Changes to a nanobody against a Klebsiella efflux pump subunit, trial by trial

The target is an efflux RND transporter permease subunit from Klebsiella; the sequence shown may be one domain of it.

Target sequence: PNIAQTQVKLIPKAPGMTPEEVESRVITPIEQEMLGIPNQAILRSAAKYAIADITIDFTDGTDIYWARQQVAERLSGVMGDLP

Starting nanobody, with residues counted in order along the chain: EVQLVESGGGLVQAGDSLRLSCTASGRTGFIPSIAWFRQAPGKEREFVSVILLSDGKTDYADSVRGRFSISADSAKNTVYLQMNSLKPEDTAVYYCAVDLFDDKEHIRPLGFYQHWGQGTQVTVSS

The predicted pose of the binder on its target:
């Protein structure tokens, strides 16, 4: 319906990694970097073989361009630490 | 960082075909989709086509639907734009672009793309 939540989603690939490795080496560092972003409502993730699915839901009314910029800035800060 | 390099542009005649390539390098594991945009002289950059790398779904601007075909070679981190039945109005600089975020509903606005190539010129003469 028309009541869409402002949402930013990442799908990092991690070739050859088990879900346990994806969780500890990809998801956890990214989630820790995202914790300080204002207006986030829910931070959700799933570790799968060789891939992560990370979703950040923002409070209603949050500007999607602003939200994407916030996540991109924080992601830039953690990319060097990822496998 | 993600870096994008376009190639394959050139001067062709109306009715000809041309295939553009976009090769991604750097931290490519965060790329859910790659899109093509184009910019004709004096006009704003406009959406051409996109491919979602996870499932291969594609979308096209109405002006190119049926004539252009987008495809990907994941082993080479390369996306191709096959342009058939070219018209003079297809003349533009063609850019490939990456949105780092998986957003199946916001694939056409150029403001959603964070990384861009330097562009390749396509000129179609009559």
């Amino acid at each position: 319906p028309n009541i869409a939540q402002t949402q930013v989603k990442l799908i990092p690939k991690a070739p050859g990694m088990t879900p346990e490795e994806v969780e500890s080496r990809v998801i956890t560092p990214i989630e820790q970097e995202m914790l300080g972003i204002p207006n986030q409502a829910i931070l959700r993730s799933a570790a799968k073989y060789a891939i992560a699915d990370i979703t950040i839901d923002f409070t209603d009314g949050t500007d999607i361009y602003w939200a994407r910029q916030q996540v991109a800035e924080r992601l830039s800060g953690v990319m060097g630490d990822l496998p | 960082e993600v870096q994008l390099v376009e190639s394959g542009g050139g001067l062709v005649q109306a009715g000809d075909s041309l295939r553009l390539s976009c090769t991604a390098s750097g931290r490519t594991g965060f790329i859910p989709s790659i899109a093509w945009f184009r910019q004709a002289p004096g006009k704003e950059r406009e959406f051409v086509s996109v491919i979602l790398l996870s499932d291969g779904k594609t979308d096209y601007a109405d002006s190119v639907r049926g004539r252009f075909s987008i495809s990907a070679d994941s082993a080479k981190n390369t996306v191709y734009l096959q342009m058939n039945s070219l018209k003079p109005e297809d003349t533009a600089v063609y850019y490939c672009a990456v949105d780092l975020f998986d957003d199946k509903e916001h694939i056409r606005p150029l403001g959603f793309y964070q990384h861009w190539g330097q562009g390749t010129q396509v000129t179609v003469s009559s």

Every structure and every binding outcome described here is computed; none has been measured in a laboratory.

Trial 1. In the starting design, what happens if arginine 27 in CDR1 becomes valine and phenylalanine 101 in CDR3 becomes tryptophan?

Prediction: this pair is strongly disfavored by the calculation, and the starting design stays as the baseline. There, the side chain of binder Arg27 hydrogen-bonds to the backbone of target Met79, Leu82 and Pro83 and rests on Met79. Binder Phe101 sits against target Val8, Leu10, Arg68, Val71 and Ala72. The model cannot place the changed binder reliably, so its new contacts can't be read. Valine has no polar group to replace arginine's hydrogen bonds, which may be part of the problem, but the two changes are not separated.

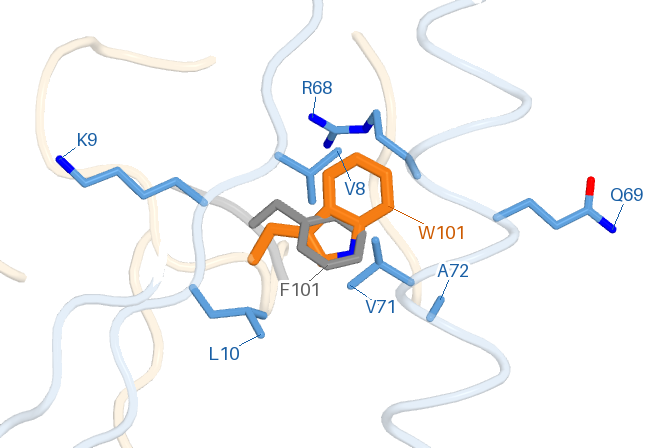
Phenylalanine 101 to tryptophan, with the old side chain in gray, the new one in orange and target residues including Val8, Leu10, Arg68 and Ala72 in blue; the variant is laid onto the earlier design's pose. Throughout, dashed lines are the polar contacts of just the one model drawn; the text goes by what most predictions agree on, which may be fewer bonds.

Trial 2. What if glycine 29 in CDR1 becomes aspartate and proline 109 in CDR3 becomes threonine?

Prediction: the pair is predicted to be helpful, and both changes enter the baseline. Gly29 shares a backbone-to-backbone hydrogen bond with target Lys13. Asp29 keeps that bond and adds side-chain contact with the same lysine. Residue 109 only grazes target Tyr65, before and after. A negative side chain beside a positive lysine is a likely reason for the gain, though threonine 109 could contribute too.

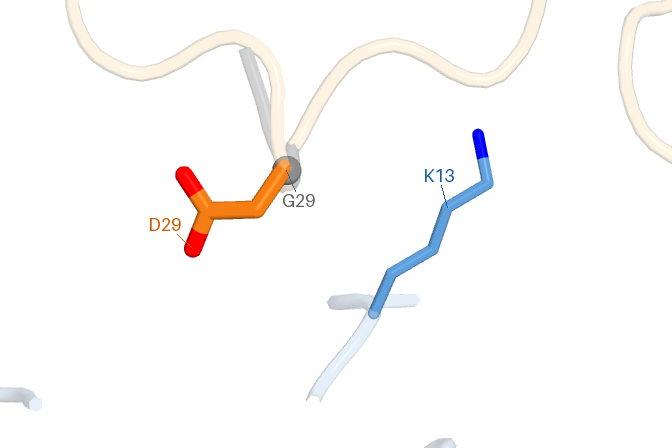
Glycine 29 to aspartate, shown with target Lys13.

Trial 3. Two CDR3 positions change together: aspartate 102 to tyrosine and glycine 111 to arginine. Does the binder gain or lose?

Prediction: the combination is favored by the calculation, and both changes are carried forward. Asp102 has a backbone-to-backbone hydrogen bond with target Lys9 and touches Lys9 and Ile11; Tyr102 does all of this as well. The visible difference is at 111, where glycine only brushes target Tyr65 and arginine rests firmly against it. Arginine's long side chain probably supplies that contact, but the trial does not show which change matters more.

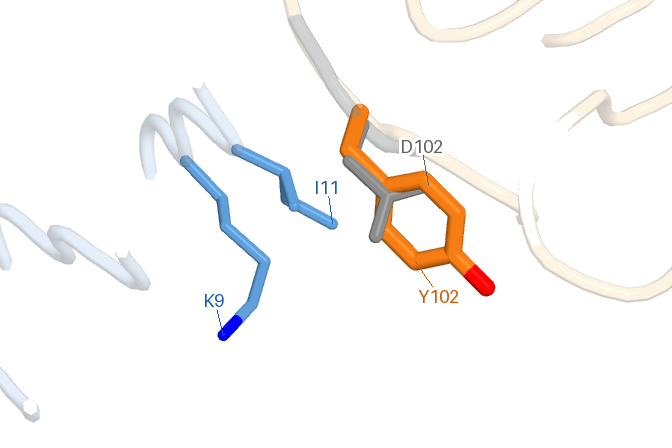
Aspartate 102 to tyrosine, shown with target Lys9 and Ile11.

Trial 4. Residue 29 in CDR1 is revisited: what does aspartate 29 to leucine do?

Prediction: this single change is predicted to be harmful, and the baseline keeps aspartate. The backbone hydrogen bond with target Lys13 survives, but the side chain leaves Lys13 and sits against Met79 instead. Nearby, binder Phe30 gains contact with target Leu10, while Arg27 loses its hydrogen bond to the backbone of Pro83. Leucine has no charge to offer a lysine, which plausibly outweighs the new greasy contact.

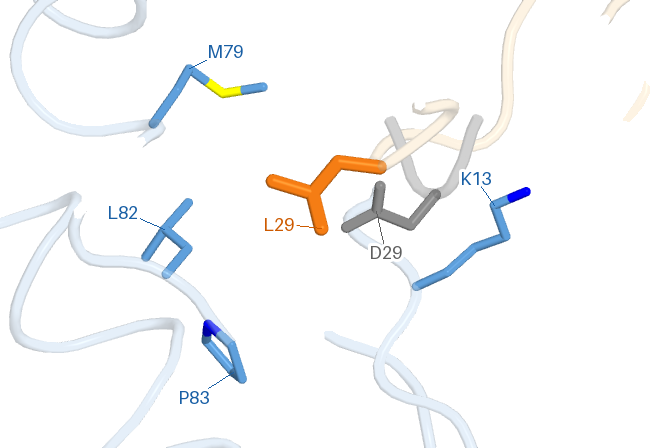
Aspartate 29 to leucine, shown with target Lys13, Met79, Leu82 and Pro83.

Trial 5. How much depends on the side chain at 102 in CDR3, if tyrosine 102 becomes glycine?

Prediction: the change is strongly disfavored, and tyrosine stays. In the baseline Tyr102 touches target Lys9 and Ile11 and hydrogen-bonds to Lys9 backbone to backbone. With glycine, the model no longer settles on a dependable placement. Glycine has no side chain to cover Lys9 and Ile11, and that loss is the likeliest reason.

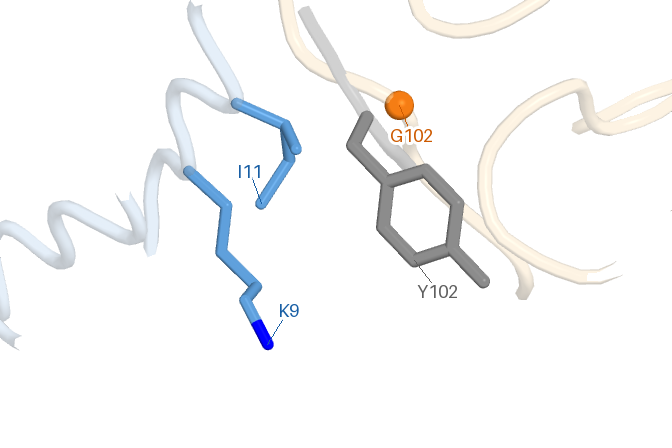
Tyrosine 102 to glycine, shown with target Lys9 and Ile11.

Trial 6. What if tyrosine 102 becomes histidine while its CDR3 neighbor, aspartate 103, becomes glycine?

Prediction: together these are predicted to be very harmful, and the baseline is unchanged. His102 keeps every listed contact of Tyr102 with target Lys9 and Ile11. Asp103, however, forms a salt bridge with target Arg68, and Gly103 has no lasting contact at all. Small gains, Phe101 against Lys9 and Thr109 against Tyr65, do not make up for it. The lost charge pair is the most visible cause, although histidine's share is not isolated.

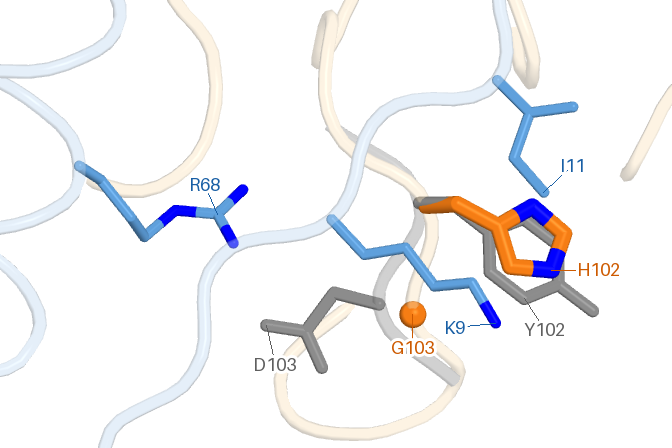
Tyrosine 102 to histidine and aspartate 103 to glycine, shown with target Lys9, Ile11 and Arg68.

Trial 7. Leucine 52 in CDR2 becomes phenylalanine. Does it matter?

Prediction: the change is predicted to be helpful, and Phe52 joins the baseline. Neither leucine nor phenylalanine holds a steady contact with the target, so the contacts do not explain the gain. An effect within the binder itself is possible, but nothing here demonstrates one.

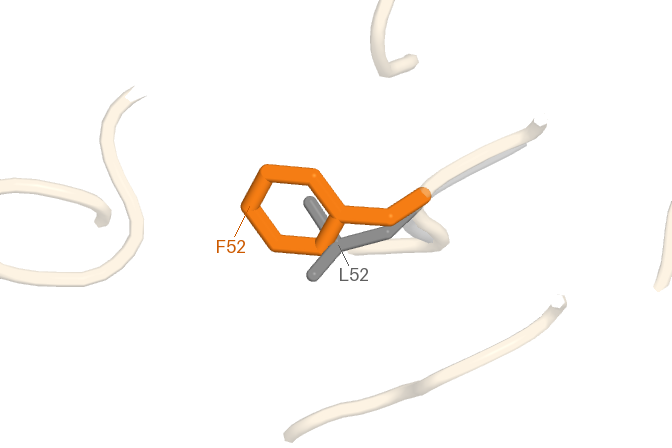
Leucine 52 to phenylalanine, with no target residue close enough to be drawn.

Trial 8. What follows from changing histidine 106 to arginine and isoleucine 107 to proline, both in CDR3?

Prediction: the pair is predicted to be harmless, with no real change either way, and it is not carried forward. Residue 106 skims target Ile64 as histidine and as arginine, and residue 107 has no steady target contact in either form. Side chains this far from the main contacts would be expected to have little influence.

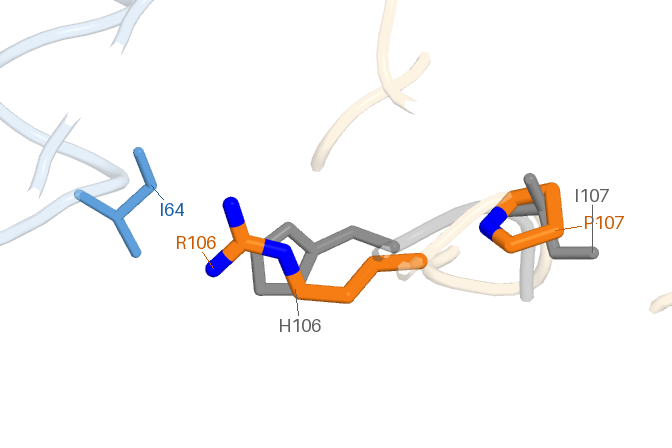
Histidine 106 to arginine and isoleucine 107 to proline, shown with target Ile64.

Trial 9. An acid already sits at 29. What if isoleucine 31, also in CDR1, becomes aspartate?

Prediction: this is strongly disfavored, and isoleucine stays. Ile31 merely grazes target Lys13, whereas Asp31 gains a backbone-to-backbone hydrogen bond with Ile11 and touches both Ile11 and Lys13. The rest of the loop pays for it: Arg27 loses its hydrogen bond to the backbone of Pro83, Asp29 leaves Lys13 for Met79, and Phe30 trades Leu82 for Leu10. Putting a charge against greasy Ile11 is a plausible reason for the poor result.

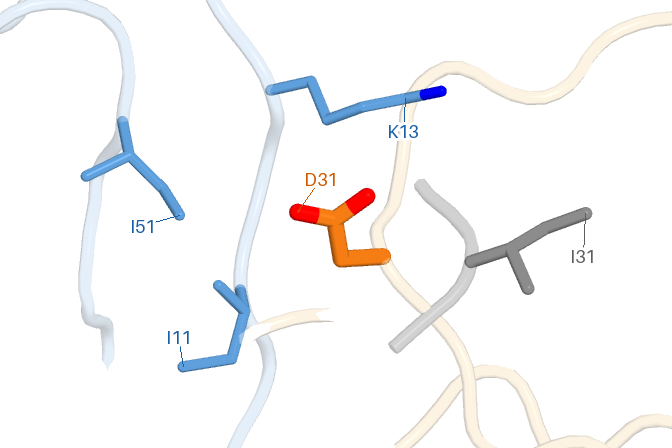
Isoleucine 31 to aspartate, shown with target Ile11, Lys13 and Ile51.

Trial 10. Two aromatic residues change at once: phenylalanine 30 in CDR1 to isoleucine and phenylalanine 101 in CDR3 to tryptophan. With what result?

Prediction: the pair is predicted to be very harmful, and both phenylalanines remain. Phe30 lies against target Pro12, Ile30, Leu75, Met79 and Leu82; Ile30 of the binder keeps only Met79. Trp101 holds all of Phe101's contacts and adds Leu75. The smaller, non-aromatic side chain at 30 covers less of the greasy surface, which probably hurts, but tryptophan is not cleared of blame.

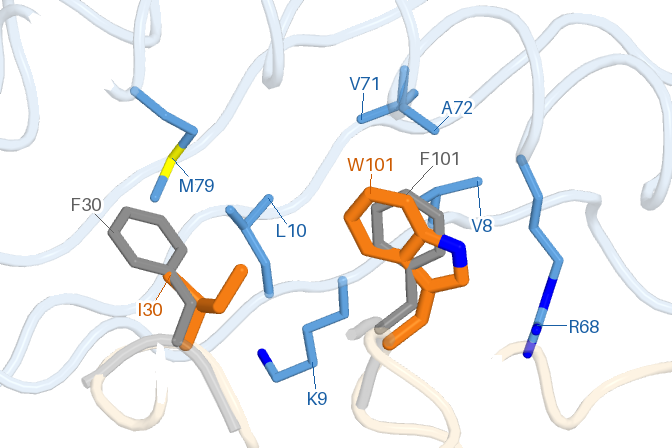
Phenylalanine 30 to isoleucine and phenylalanine 101 to tryptophan, shown with target residues including Val8, Leu10, Arg68, Ala72 and Met79.

Trial 11. What if residue 30 grows instead, phenylalanine 30 to tryptophan, alongside isoleucine 31 to glutamate in the same loop?

Prediction: the combination is disfavored by the calculation, and the baseline holds. Trp30 keeps target Pro12 and Leu75 and gains Leu10 and Ile11, but gives up Ile30, Met79 and Leu82. Glu31 moves onto Ile11 and Lys13, much as Asp31 did. Meanwhile Arg27 loses its hydrogen bonds to the backbone of Met79 and Pro83, and Asp29 its side-chain contact with Lys13. An acid beside Ile11 again looks unsuitable, though tryptophan's bulk may be as much to blame.

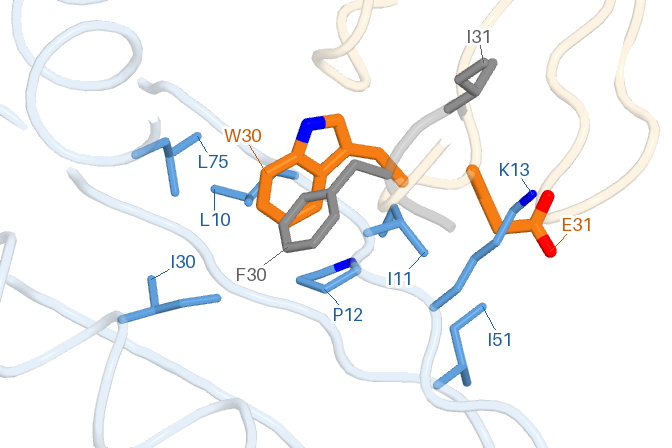
Phenylalanine 30 to tryptophan and isoleucine 31 to glutamate, shown with target residues including Leu10, Ile11, Lys13 and Leu75.

Trial 12. Can aspartate 29 in CDR1 become glutamine while phenylalanine 112 in CDR3 becomes tryptophan?

Prediction: the pair is predicted to be harmful and is left out. Yet the contacts look intact: Gln29 keeps those with target Lys13 and adds a hydrogen bond to the backbone of Pro83, and Trp112, like Phe112, touches Ile64, Tyr65 and Arg68 and keeps its backbone hydrogen bond to Arg68. Losing the negative charge near Lys13 is one possible reason; the contacts do not settle it.

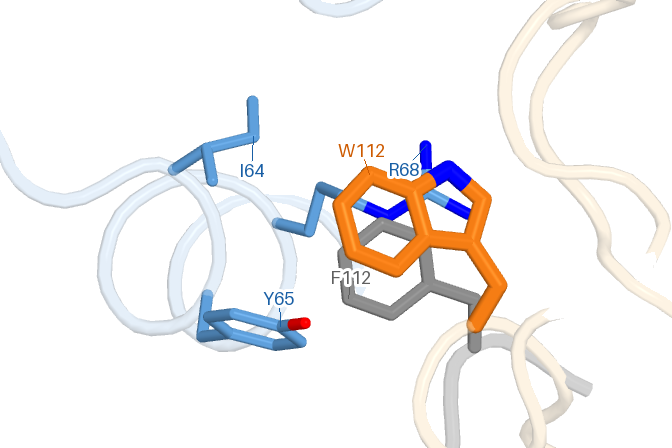
Phenylalanine 112 to tryptophan, shown with target Ile64, Tyr65 and Arg68.

Trial 13. What if isoleucine 31 in CDR1 becomes methionine and tyrosine 102 in CDR3 returns to aspartate?

Prediction: this pair is predicted to be harmless, about level with the baseline, which stays as it is. Met31 grazes target Lys13 just as isoleucine does, and Asp102 keeps the contacts with Lys9 and Ile11. Methionine is uncharged and greasy like isoleucine, which fits the small effect.

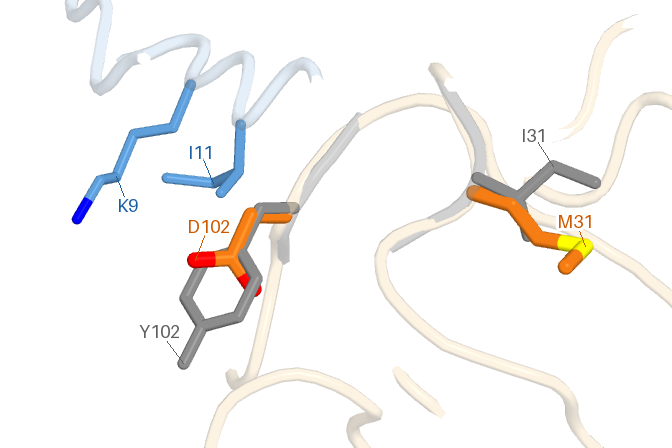
Isoleucine 31 to methionine and tyrosine 102 to aspartate, shown with target Lys9 and Ile11.

Trial 14. Tyrosine 102 to aspartate appears again, now with phenylalanine 101 to valine beside it in CDR3. What changes?

Prediction: the pair is disfavored, and neither change is kept. Val101 still touches target Val8 and Arg68 but loses Leu10, Val71 and Ala72, while Asp102 keeps its contacts. Valine is probably too small to fill phenylalanine's place. The mild result for aspartate 102 in the previous trial points the same way, without proving it.

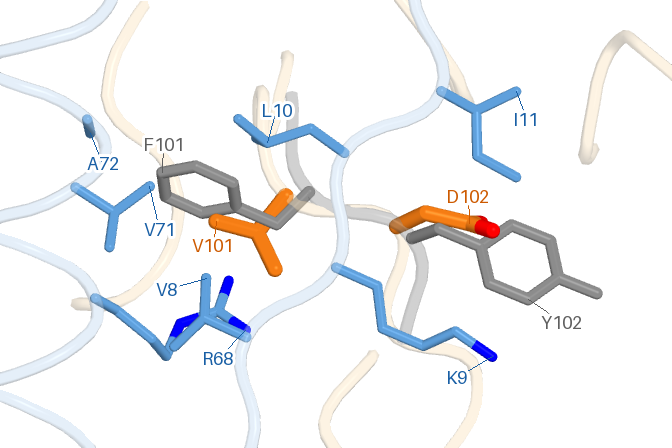
Phenylalanine 101 to valine and tyrosine 102 to aspartate, shown with target residues including Val8, Leu10, Arg68, Val71 and Ala72.

Trial 15. What if phenylalanine 30 in CDR1 becomes tyrosine and aspartate 99 in CDR3 becomes leucine?

Prediction: the pair is strongly disfavored, and the baseline is unchanged. Asp99 forms a salt bridge with target Arg68, which uncharged leucine cannot do. Tyrosine would also bring a polar group into Phe30's greasy surroundings. Either could be responsible, and the model gives no trustworthy placement from which to judge.

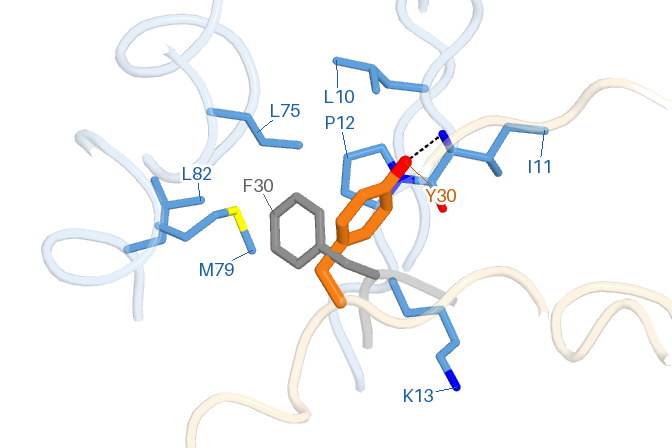
Phenylalanine 30 to tyrosine, shown with target residues including Pro12, Lys13, Leu75, Met79 and Leu82.

Trial 16. Does polarity matter at position 100 in CDR3, if leucine 100 becomes glutamine?

Prediction: the change is predicted to be harmless, and leucine is retained. Leu100 only skims target Lys9 and Leu10; Gln100 skims Leu10, Ala72 and Leu75. With such light contact on both sides, little effect is expected.

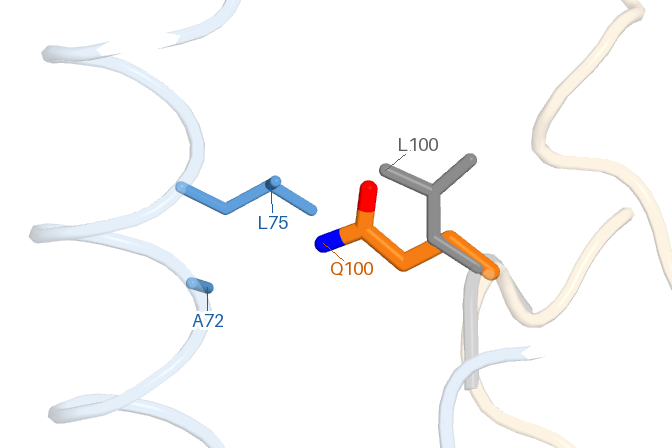
Leucine 100 to glutamine, shown with target Ala72 and Leu75.

Trial 17. Proline 32 in CDR1 becomes alanine. What is the effect?

Prediction: the change is favored by the calculation, and Ala32 enters the baseline. Neither residue has a steady target contact. Binder Ser54 in CDR2 newly touches target Ile11, but that small gain does not clearly account for the result.

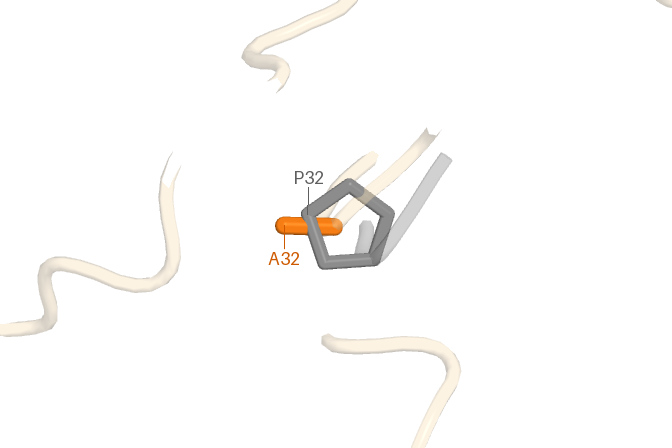
Proline 32 to alanine, with no target residue close enough to be drawn.

The best design overall is the baseline after this trial. It carries aspartate 29, alanine 32, phenylalanine 52, tyrosine 102, threonine 109 and arginine 111, and is predicted to be far better than the starting design.

Final sequence: EVQLVESGGGLVQAGDSLRLSCTASGRTDFIASIAWFRQAPGKEREFVSVIFLSDGKTDYADSVRGRFSISADSAKNTVYLQMNSLKPEDTAVYYCAVDLFYDKEHIRTLRFYQHWGQGTQVTVSS

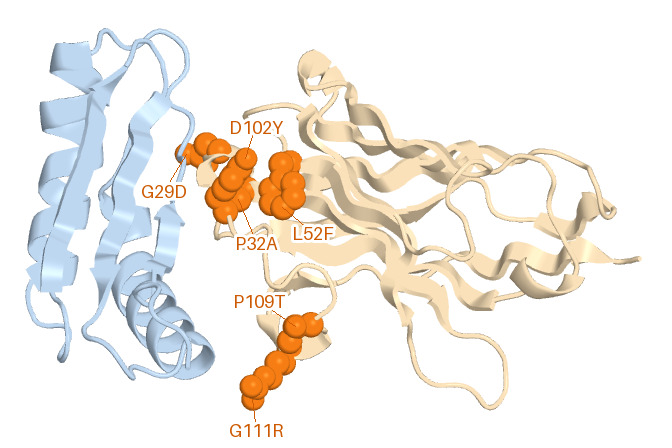
The whole final complex, with the target in pale blue, the binder in pale orange and the side chains that differ from the start as orange spheres.

What does this target want from a binder? The predictions favor a greasy, aromatic side chain at 30, against target Pro12, Ile30, Leu75, Met79 and Leu82, and another at 101, against Val8, Leu10, Val71 and Ala72. Phenylalanine outlasts every replacement tried at both, though always in paired trials. Phe112 covers Ile64, Tyr65 and Arg68; its one replacement, tryptophan, also came with a partner.

Charge should match charge. Asp99 and Asp103 pair with target Arg68, and losing either coincides with a large predicted loss, again in paired trials. Aspartate suits position 29 beside Lys13 and beats leucine there on its own. Arg27 reaches the target's backbone at Met79 and Pro83 and seems worth keeping. Arg111 adds contact with Tyr65.

Position 102 needs a side chain: glycine alone is strongly disfavored, while tyrosine and aspartate may be nearly interchangeable. At 31, stay greasy and avoid acids, even with Lys13 close by. Positions 100, 106 and 107 appear tolerant. Phenylalanine 52 and alanine 32 are favored for reasons the contacts do not reveal, a reminder that residues away from the interface can still matter to the prediction.